The target was a response regulator from Lactobacillaceae, possibly a single domain of it.

Target sequence: MLNVMIVDDEYMLLRGYRKIIDWAALGLEIKITEQNPLTALLQLQETPIDILISDMNMPELDGPSFVAQAKEIQPEMALIVISGYSDFDYVKAGLKQGAVNYLKKPVDTDELVEALQSAIKHIEKQKNYQQMADLAMQAQTRALLQSTDTQNGKNLMQKL

Starting nanobody binder, numbered sequentially along the chain: DVQLQASGGGSVQAGGSLRLSCVASQNLSPFTIAGWYRQVPGSQRERVALINDDATLYAGSVEGRFTISRDNAKNSIYLQMNNLKPEDSAVYYCRAGPRNGYWGQGTQVTVSS

This is the structural model for those sequences.
Amino acid sequence: MLNVMIVDDEYMLLRGYRKIIDWAALGLEIKITEQNPLTALLQLQETPIDILISDMNMPELDGPSFVAQAKEIQPEMALIVISGYSDFDYVKAGLKQGAVNYLKKPVDTDELVEALQSAIKHIEKQKNYQQMADLAMQAQTRALLQSTDTQNGKNLMQKL
Amino acid sequence: DVQLQASGGGSVQAGGSLRLSCVASQNLSPFTIAGWYRQVPGSQRERVALINDDATLYAGSVEGRFTISRDNAKNSIYLQMNNLKPEDSAVYYCRAGPRNGYWGQGTQVTVSS
């Protein structure tokens, strides 16, 4: 089950997101909904999040600043941006932080599902890369430990 | 490079109070998150309280008893600890910055029954 965080200063929108799709059917759990982006940053220090869905127009901390700081805390999160209108600066800020999708309000159910499926695919791709890197490191370490030639072992250690 | 100096620890009887201070060598305004952690020998460091601007977050075991605050003019973070219990005994460390931020050296708090 992947953890989702939704940050939007509008309480009724946060309530609405729980109802418009079947999160569990996508393998997702809404772990945190938060109206205050400053509080959301503190919660990110405590709770692992896989997908961050964030509004860009918030009064306590603007969306571009929030998403930049959130990605500093948990760089591996997939980011989905939601905004009432396309503002060039908001689109640019989302792209700078690696947003996998940008949705405009009011959020269309099909577009939200597509954005979530894209985020899941992005997360799976990153996990596969990490697994392949770990396997390569294990194989390189095993070769070093199995070396019967001290000179070959020294050469391999220098490459690391 | 930011250096953090923690102070204010000491020995106190259960039910007592202490105030920890953490002074930074540079302005803390560039740091979005600061906080206090504690460690008992043989255990991992645990988060006690976090602050950014006006938002705070507390560990459940200290909520209602501890208060974190920040004074940017003095480059300082404080932890007011009230109604102390023996299980609060630990080395307390301050921290500033995101996940790979800066740490203080720690200050010992000992609460006797």

All structures and binding outcomes here were predicted by computation, and none was measured in an assay.

The first variant combined Asn52 to Leu in CDR2 with Pro98 to Ser and Gly101 to Ala in CDR3. Asn52 had packed against the target's Leu38 and Leu42 and hydrogen-bonded to the Leu38 backbone, Pro98 had grazed the target's Gln45 and Glu72, and Gly101 had no lasting contact. Predicted affinity after these swaps improved, and the variant became the parent sequence. Leu52 gave up the hydrogen bond but added the target's Leu41 to its packing, Ser98 settled against Glu72, and Ala101 stayed out of contact. The binder's Tyr37 also gained a hydrogen bond to the target's Glu46. A nonpolar side chain plausibly suited this cluster of leucines, although no swap could be credited separately.

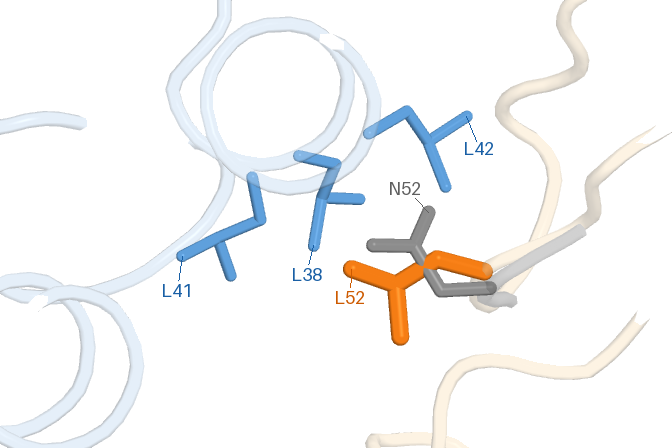
Asn52 to Leu beside Leu38, Leu41 and Leu42, with the old side chain gray, the new one orange and target residues blue. The close-ups each come from a single predicted structure, whose polar contacts are dashed; only those that persist from model to model count as bonds in the text.

Next came Arg95 to Ala in CDR3, where the arginine had hydrogen-bonded to the target's Gln45. The predicted effect on binding, judged against the parent sequence, was a large reduction, and Arg95 was kept. No reliable binding arrangement emerged. Alanine could not make the hydrogen bond, but that alone did not establish the cause.

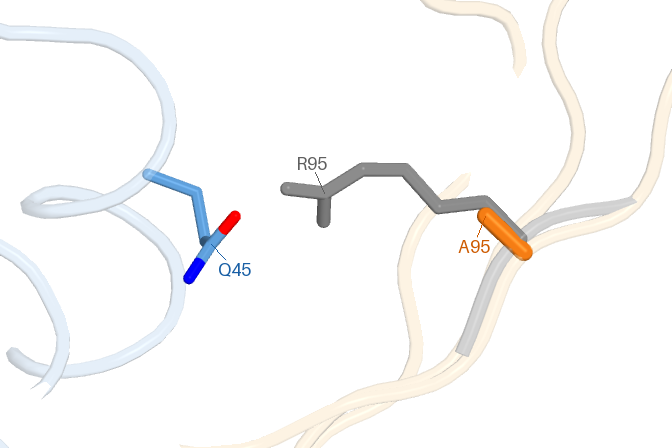
Arg95 to Ala near the target's Gln45, overlaid on the parent's pose.

Ile33 to Leu in CDR1 was paired with Leu57 to Phe in CDR2. Ile33 had rested on the target's Leu41, Leu42 and Gln45, and Leu57 on Leu42. In the prediction, the pair was a major setback and was dropped. The variant could not be placed on the target with confidence. Both swaps preserved hydrophobic character, so shape around Leu42 may have mattered, though either could have been responsible.

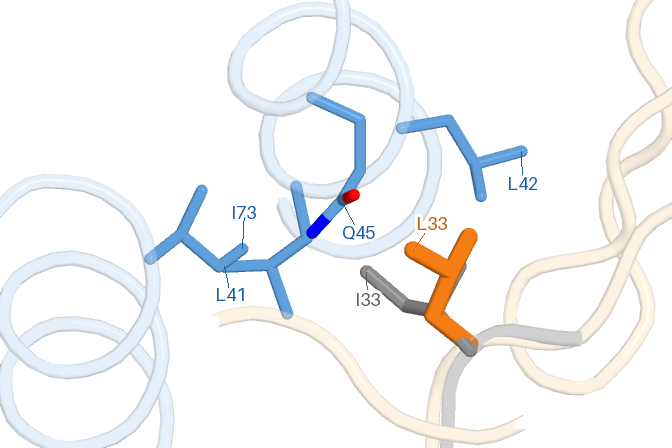
Ile33 to Leu with the target's Leu41, Leu42, Gln45 and Ile73, overlaid on the parent's pose.

Arg99 to Thr changed a CDR3 residue that had lain against the target's Pro75. Predicted binding worsened sharply, so the arginine stayed. The modelled complex had no dependable orientation. Threonine, short and branched, probably lacked the reach of arginine's long, flexible side chain.

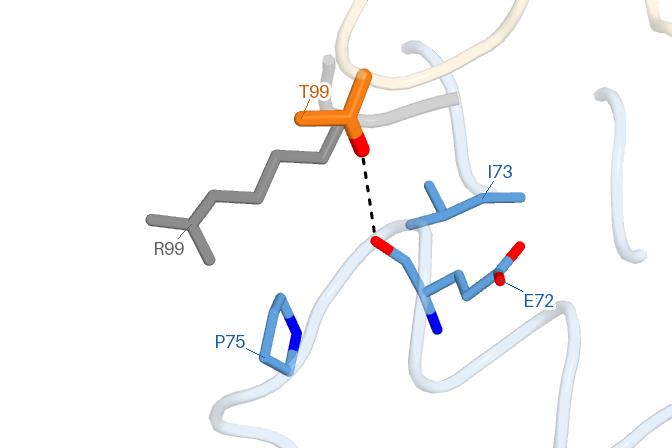
Arg99 to Thr near the target's Glu72, Ile73 and Pro75.

Another variant joined Thr32 to Val in CDR1 with Leu50 to Ala in CDR2. Thr32 had no persistent contact, while Leu50 had packed on the target's Leu42 and Gln45. With these swaps, the modelled complex seemed more tightly bound, and both were carried forward. Val32 remained out of contact, Ala50 touched only Leu42, and the binder shifted. Its Phe31 backbone now hydrogen-bonded to the target's Gln69, its Arg47 packed on Leu42, and its Leu57 reached Leu38. Meanwhile, its Ile33 left Leu42 and Gln45, and Tyr37 lost its bond to Glu46. The smaller residue at position 50 may have allowed a better seating, but its effect was not separated from that of Val32.

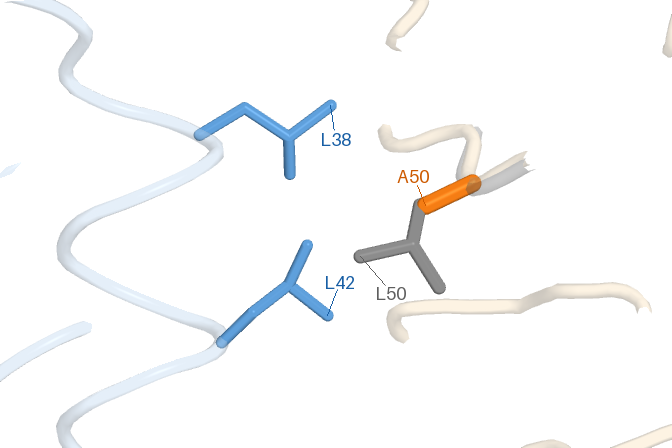
Leu50 to Ala with the target's Leu38 and Leu42, the old binder overlaid on the new pose.

Arg95 to Ser returned to the CDR3 arginine, which still hydrogen-bonded to the target's Gln45. Predicted affinity after this swap improved, and serine entered the parent sequence. Ser95 made no steady contact, and the binder moved again. Its Ile33 regained the target's Leu42 and Gln45, and its framework Arg47 traded packing on Leu42 for a hydrogen bond to that residue's backbone. The recently gained Phe31 bond and the Leu57 contact with Leu38 disappeared. The Arg95 hydrogen bond was thus apparently dispensable here. The contrast with alanine could have reflected serine's hydroxyl or the intervening swaps at positions 32 and 50, and the contacts did not settle which.

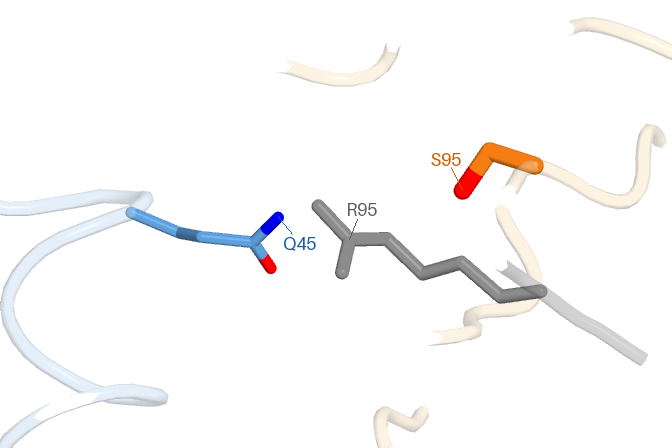
Arg95 to Ser near the target's Gln45.

Asp54 to Tyr replaced a CDR2 residue that had only brushed the target's Leu38. The computed effect on binding was a steep reduction, leaving the parent sequence unchanged. Tyr54 packed on the target's Leu61 and Gln69, and the binder's Val32 picked up Gln69, Glu72 and Ile73. However, the binder's Arg47 lost its hydrogen bonds to Gln45 and the Leu42 backbone, along with its packing on Glu46. The ring's new contacts probably came at the expense of a more valuable polar anchor.

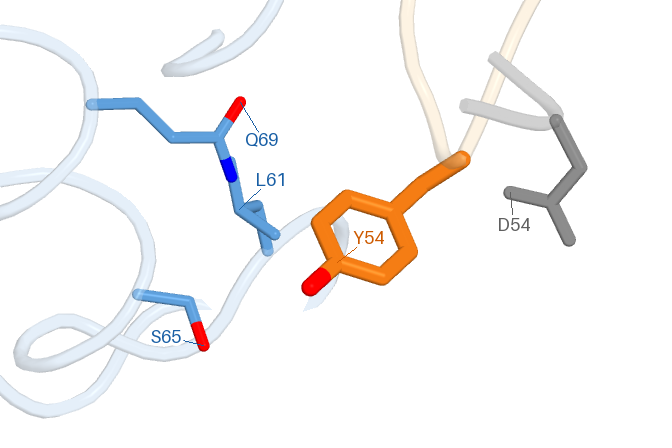
Asp54 to Tyr with the target's Leu61, Ser65 and Gln69, the old binder overlaid on the new pose.

Leu57 to Ile altered the CDR2 side chain lying across the target's Thr39, Leu42 and Gln43. This swap was predicted to be a severe setback and was not retained. No convincing pose was found. Isoleucine has the same size as leucine but branches closer to the backbone, which suggested that this position needed a particular shape as well as hydrophobicity.

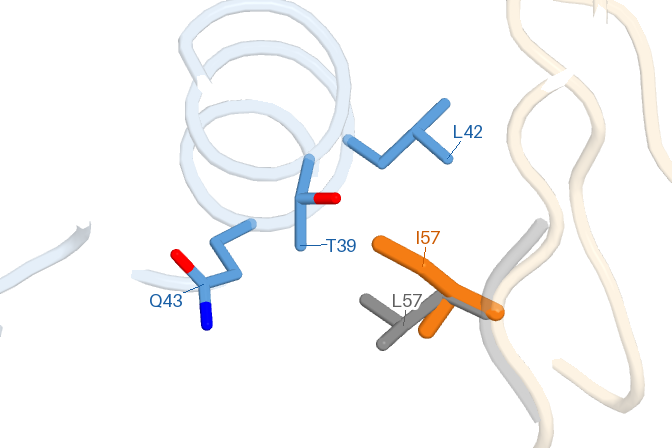
Leu57 to Ile with the target's Thr39, Leu42 and Gln43, overlaid on the parent's pose.

In CDR3, Asn100 to Pro changed a residue in only glancing contact with the target's Gln45. Binding was predicted to improve, and the swap joined the parent sequence. Pro100 touched Gln45 just as lightly, so contacts did not explain the gain. Proline restricts the backbone and may have steadied the loop in a useful shape.

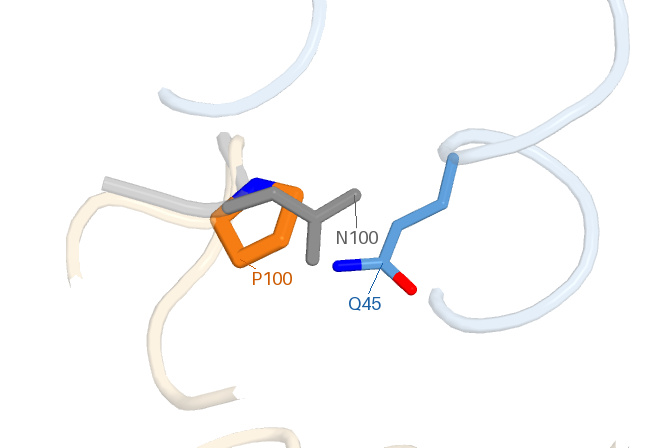
Asn100 to Pro near the target's Gln45.

Asp53 to Gly removed a CDR2 side chain that had packed against the target's Leu38. The modelled complex seemed far more loosely bound, and Asp53 was kept. Gly53 had no lasting contact with the target. The lost packing, perhaps together with a floppier loop, was the likely cost.

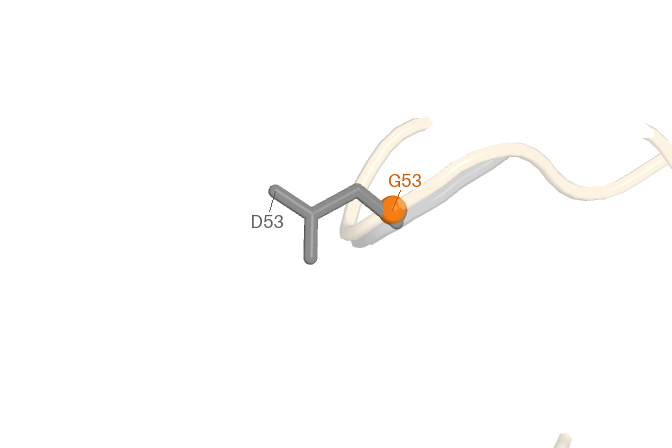
Asp53 to Gly, with the old binder overlaid on the new pose.

Ala55 to Arg and Thr56 to Asn were made together in CDR2. Ala55 had sat against the target's Leu38, and Thr56 had skimmed Leu42. Predicted affinity after the pair fell greatly, and neither swap was kept. The binder's placement became uncertain. A long, charged arginine might have fitted poorly where a methyl group had met a leucine, but Asn56 could also have contributed.

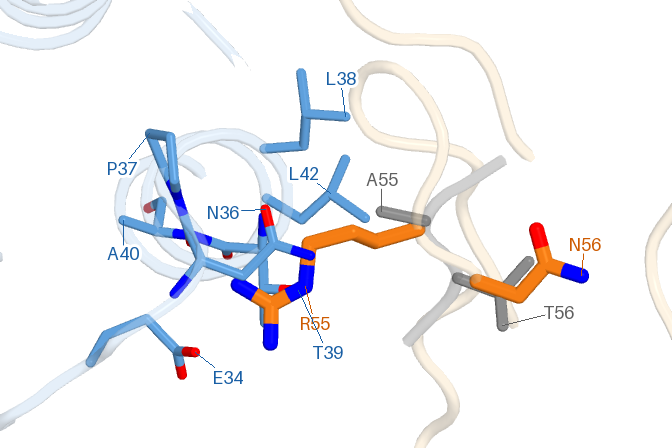
Ala55 to Arg and Thr56 to Asn near the target's Asn36, Leu38, Thr39 and Leu42, overlaid on the parent's pose.

Ala34 to Met enlarged a CDR1 residue that had no regular contact with the target. The predicted effect on binding was roughly neutral, and the parent sequence stayed as it was. Met34 also made no steady contact, although the binder's Phe31 gained packing on the target's Leu38. The extra bulk was probably tolerated because it lay outside the interface.

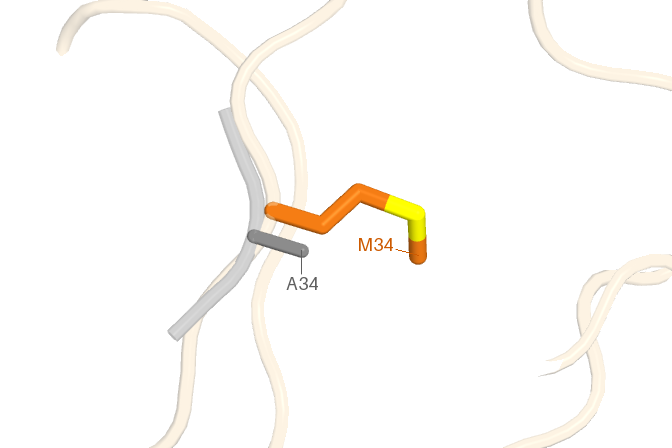
Ala34 to Met, with no target residue close enough to be drawn.

Ser98 to Gly changed a CDR3 residue that had packed on the target's Glu72 and hydrogen-bonded through its backbone to Gln45. By prediction this was a large setback, so serine remained. Gly98 kept the backbone bond but lost Glu72, and the binder shifted. Its Leu52 reached the target's Leu61 and Gln69, while its Arg47 gained packing on Leu42 but lost the same hydrogen bonds and Glu46 packing as with Tyr54. A side chain at position 98 may have helped hold the orientation that Arg47 needed.

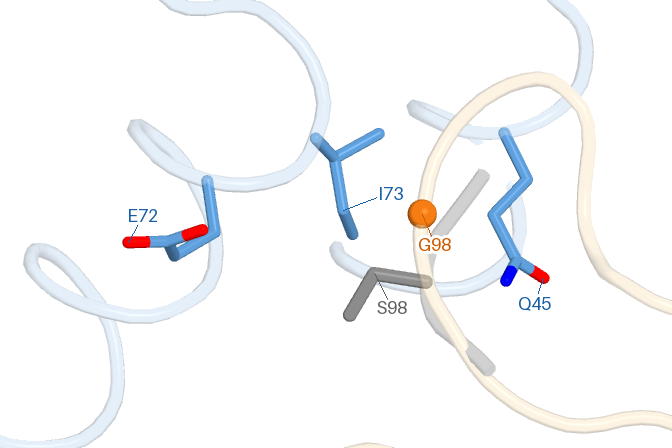
Ser98 to Gly with the target's Gln45, Glu72 and Ile73.

A further variant combined Phe31 to Ile in CDR1 with Gly97 to Arg and Ser98 to Gly in CDR3. Phe31 had lightly touched the target's Gln69, the backbones of Gly97 and Ser98 had hydrogen-bonded to Gln45, and Ser98 had packed on Glu72. Predicted binding worsened greatly, and the swaps were discarded. No trustworthy complex was obtained. Arginine might have crowded the loop's approach to Gln45, but Gly98 had already been damaging alone, so the other swaps could not be judged.

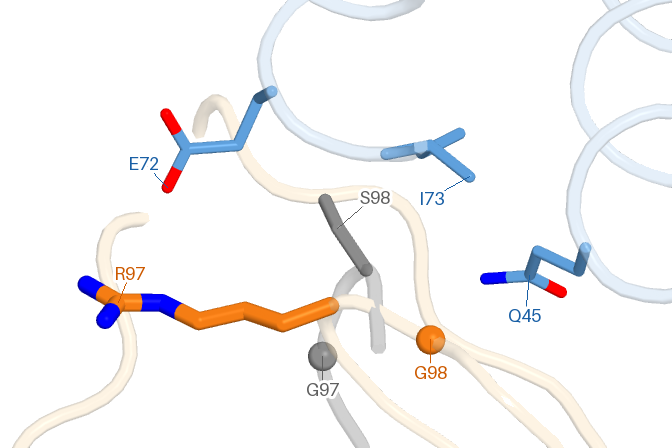
Gly97 to Arg and Ser98 to Gly near the target's Gln45, Glu72 and Ile73.

Leu57 to Tyr put an aromatic ring where the CDR2 leucine had packed on the target's Leu42 and Gln43. The modelled complex seemed much more loosely bound, and leucine was retained. The variant had no well-defined position on the target. Together with the isoleucine and the phenylalanine-containing variants, this suggested a site fitted closely to leucine's shape.

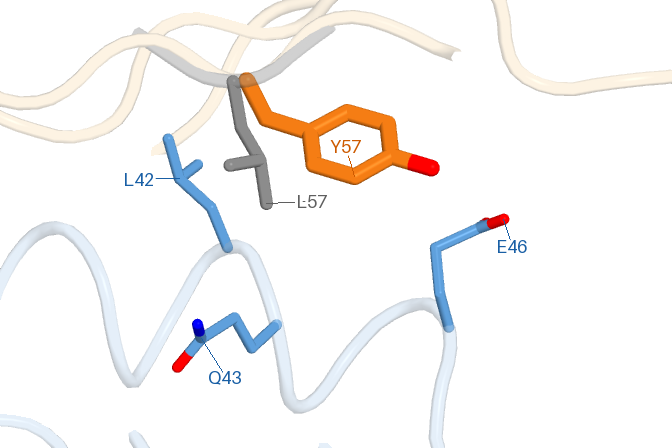
Leu57 to Tyr with the target's Leu42, Gln43 and Glu46, overlaid on the parent's pose.

The best design overall carried Thr32 to Val, Leu50 to Ala, Asn52 to Leu, Arg95 to Ser, Pro98 to Ser, Asn100 to Pro and Gly101 to Ala. It was predicted to bind far better than the starting nanobody, with a confidently modelled interface.

Final sequence: DVQLQASGGGSVQAGGSLRLSCVASQNLSPFVIAGWYRQVPGSQRERVAAILDDATLYAGSVEGRFTISRDNAKNSIYLQMNNLKPEDSAVYYCSAGSRPAYWGQGTQVTVSS

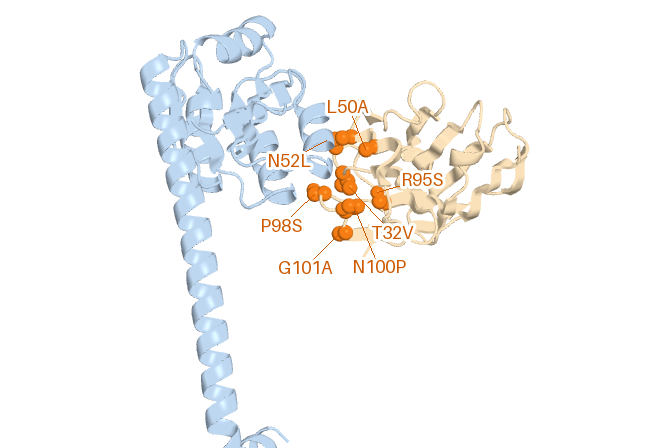
The final complex, with the target pale blue, the binder pale orange and side chains that differ from the start as orange spheres.

The predictions favored aliphatic side chains over the target's helical patch of Leu38, Leu41 and Leu42. The binder supplied these through Ile33, Leu52 and Leu57, with small alanines at positions 50 and 55 and additional packing from Asp53. Beside that patch, they favored polar partners. The binder's Arg47 formed a salt bridge with the target's Glu46 and hydrogen-bonded to Gln45 and the Leu42 backbone. In CDR3, the backbones of Gly97 and Ser98 bonded to the target's Gln45, Ser98 packed on Glu72, and the long Arg99 bonded to the Glu72 backbone. Serine at position 95 and proline at 100 were preferred despite making little or no contact.

The predictions argued against glycine at binder positions 53 and 98, threonine at 99, and isoleucine or tyrosine at 57. Alanine at 95 was disfavored in the one background tested. Extra contacts toward the target's Leu61 and Gln69, as with Tyr54, were a poor trade when they came with the loss of Arg47's hydrogen bonds.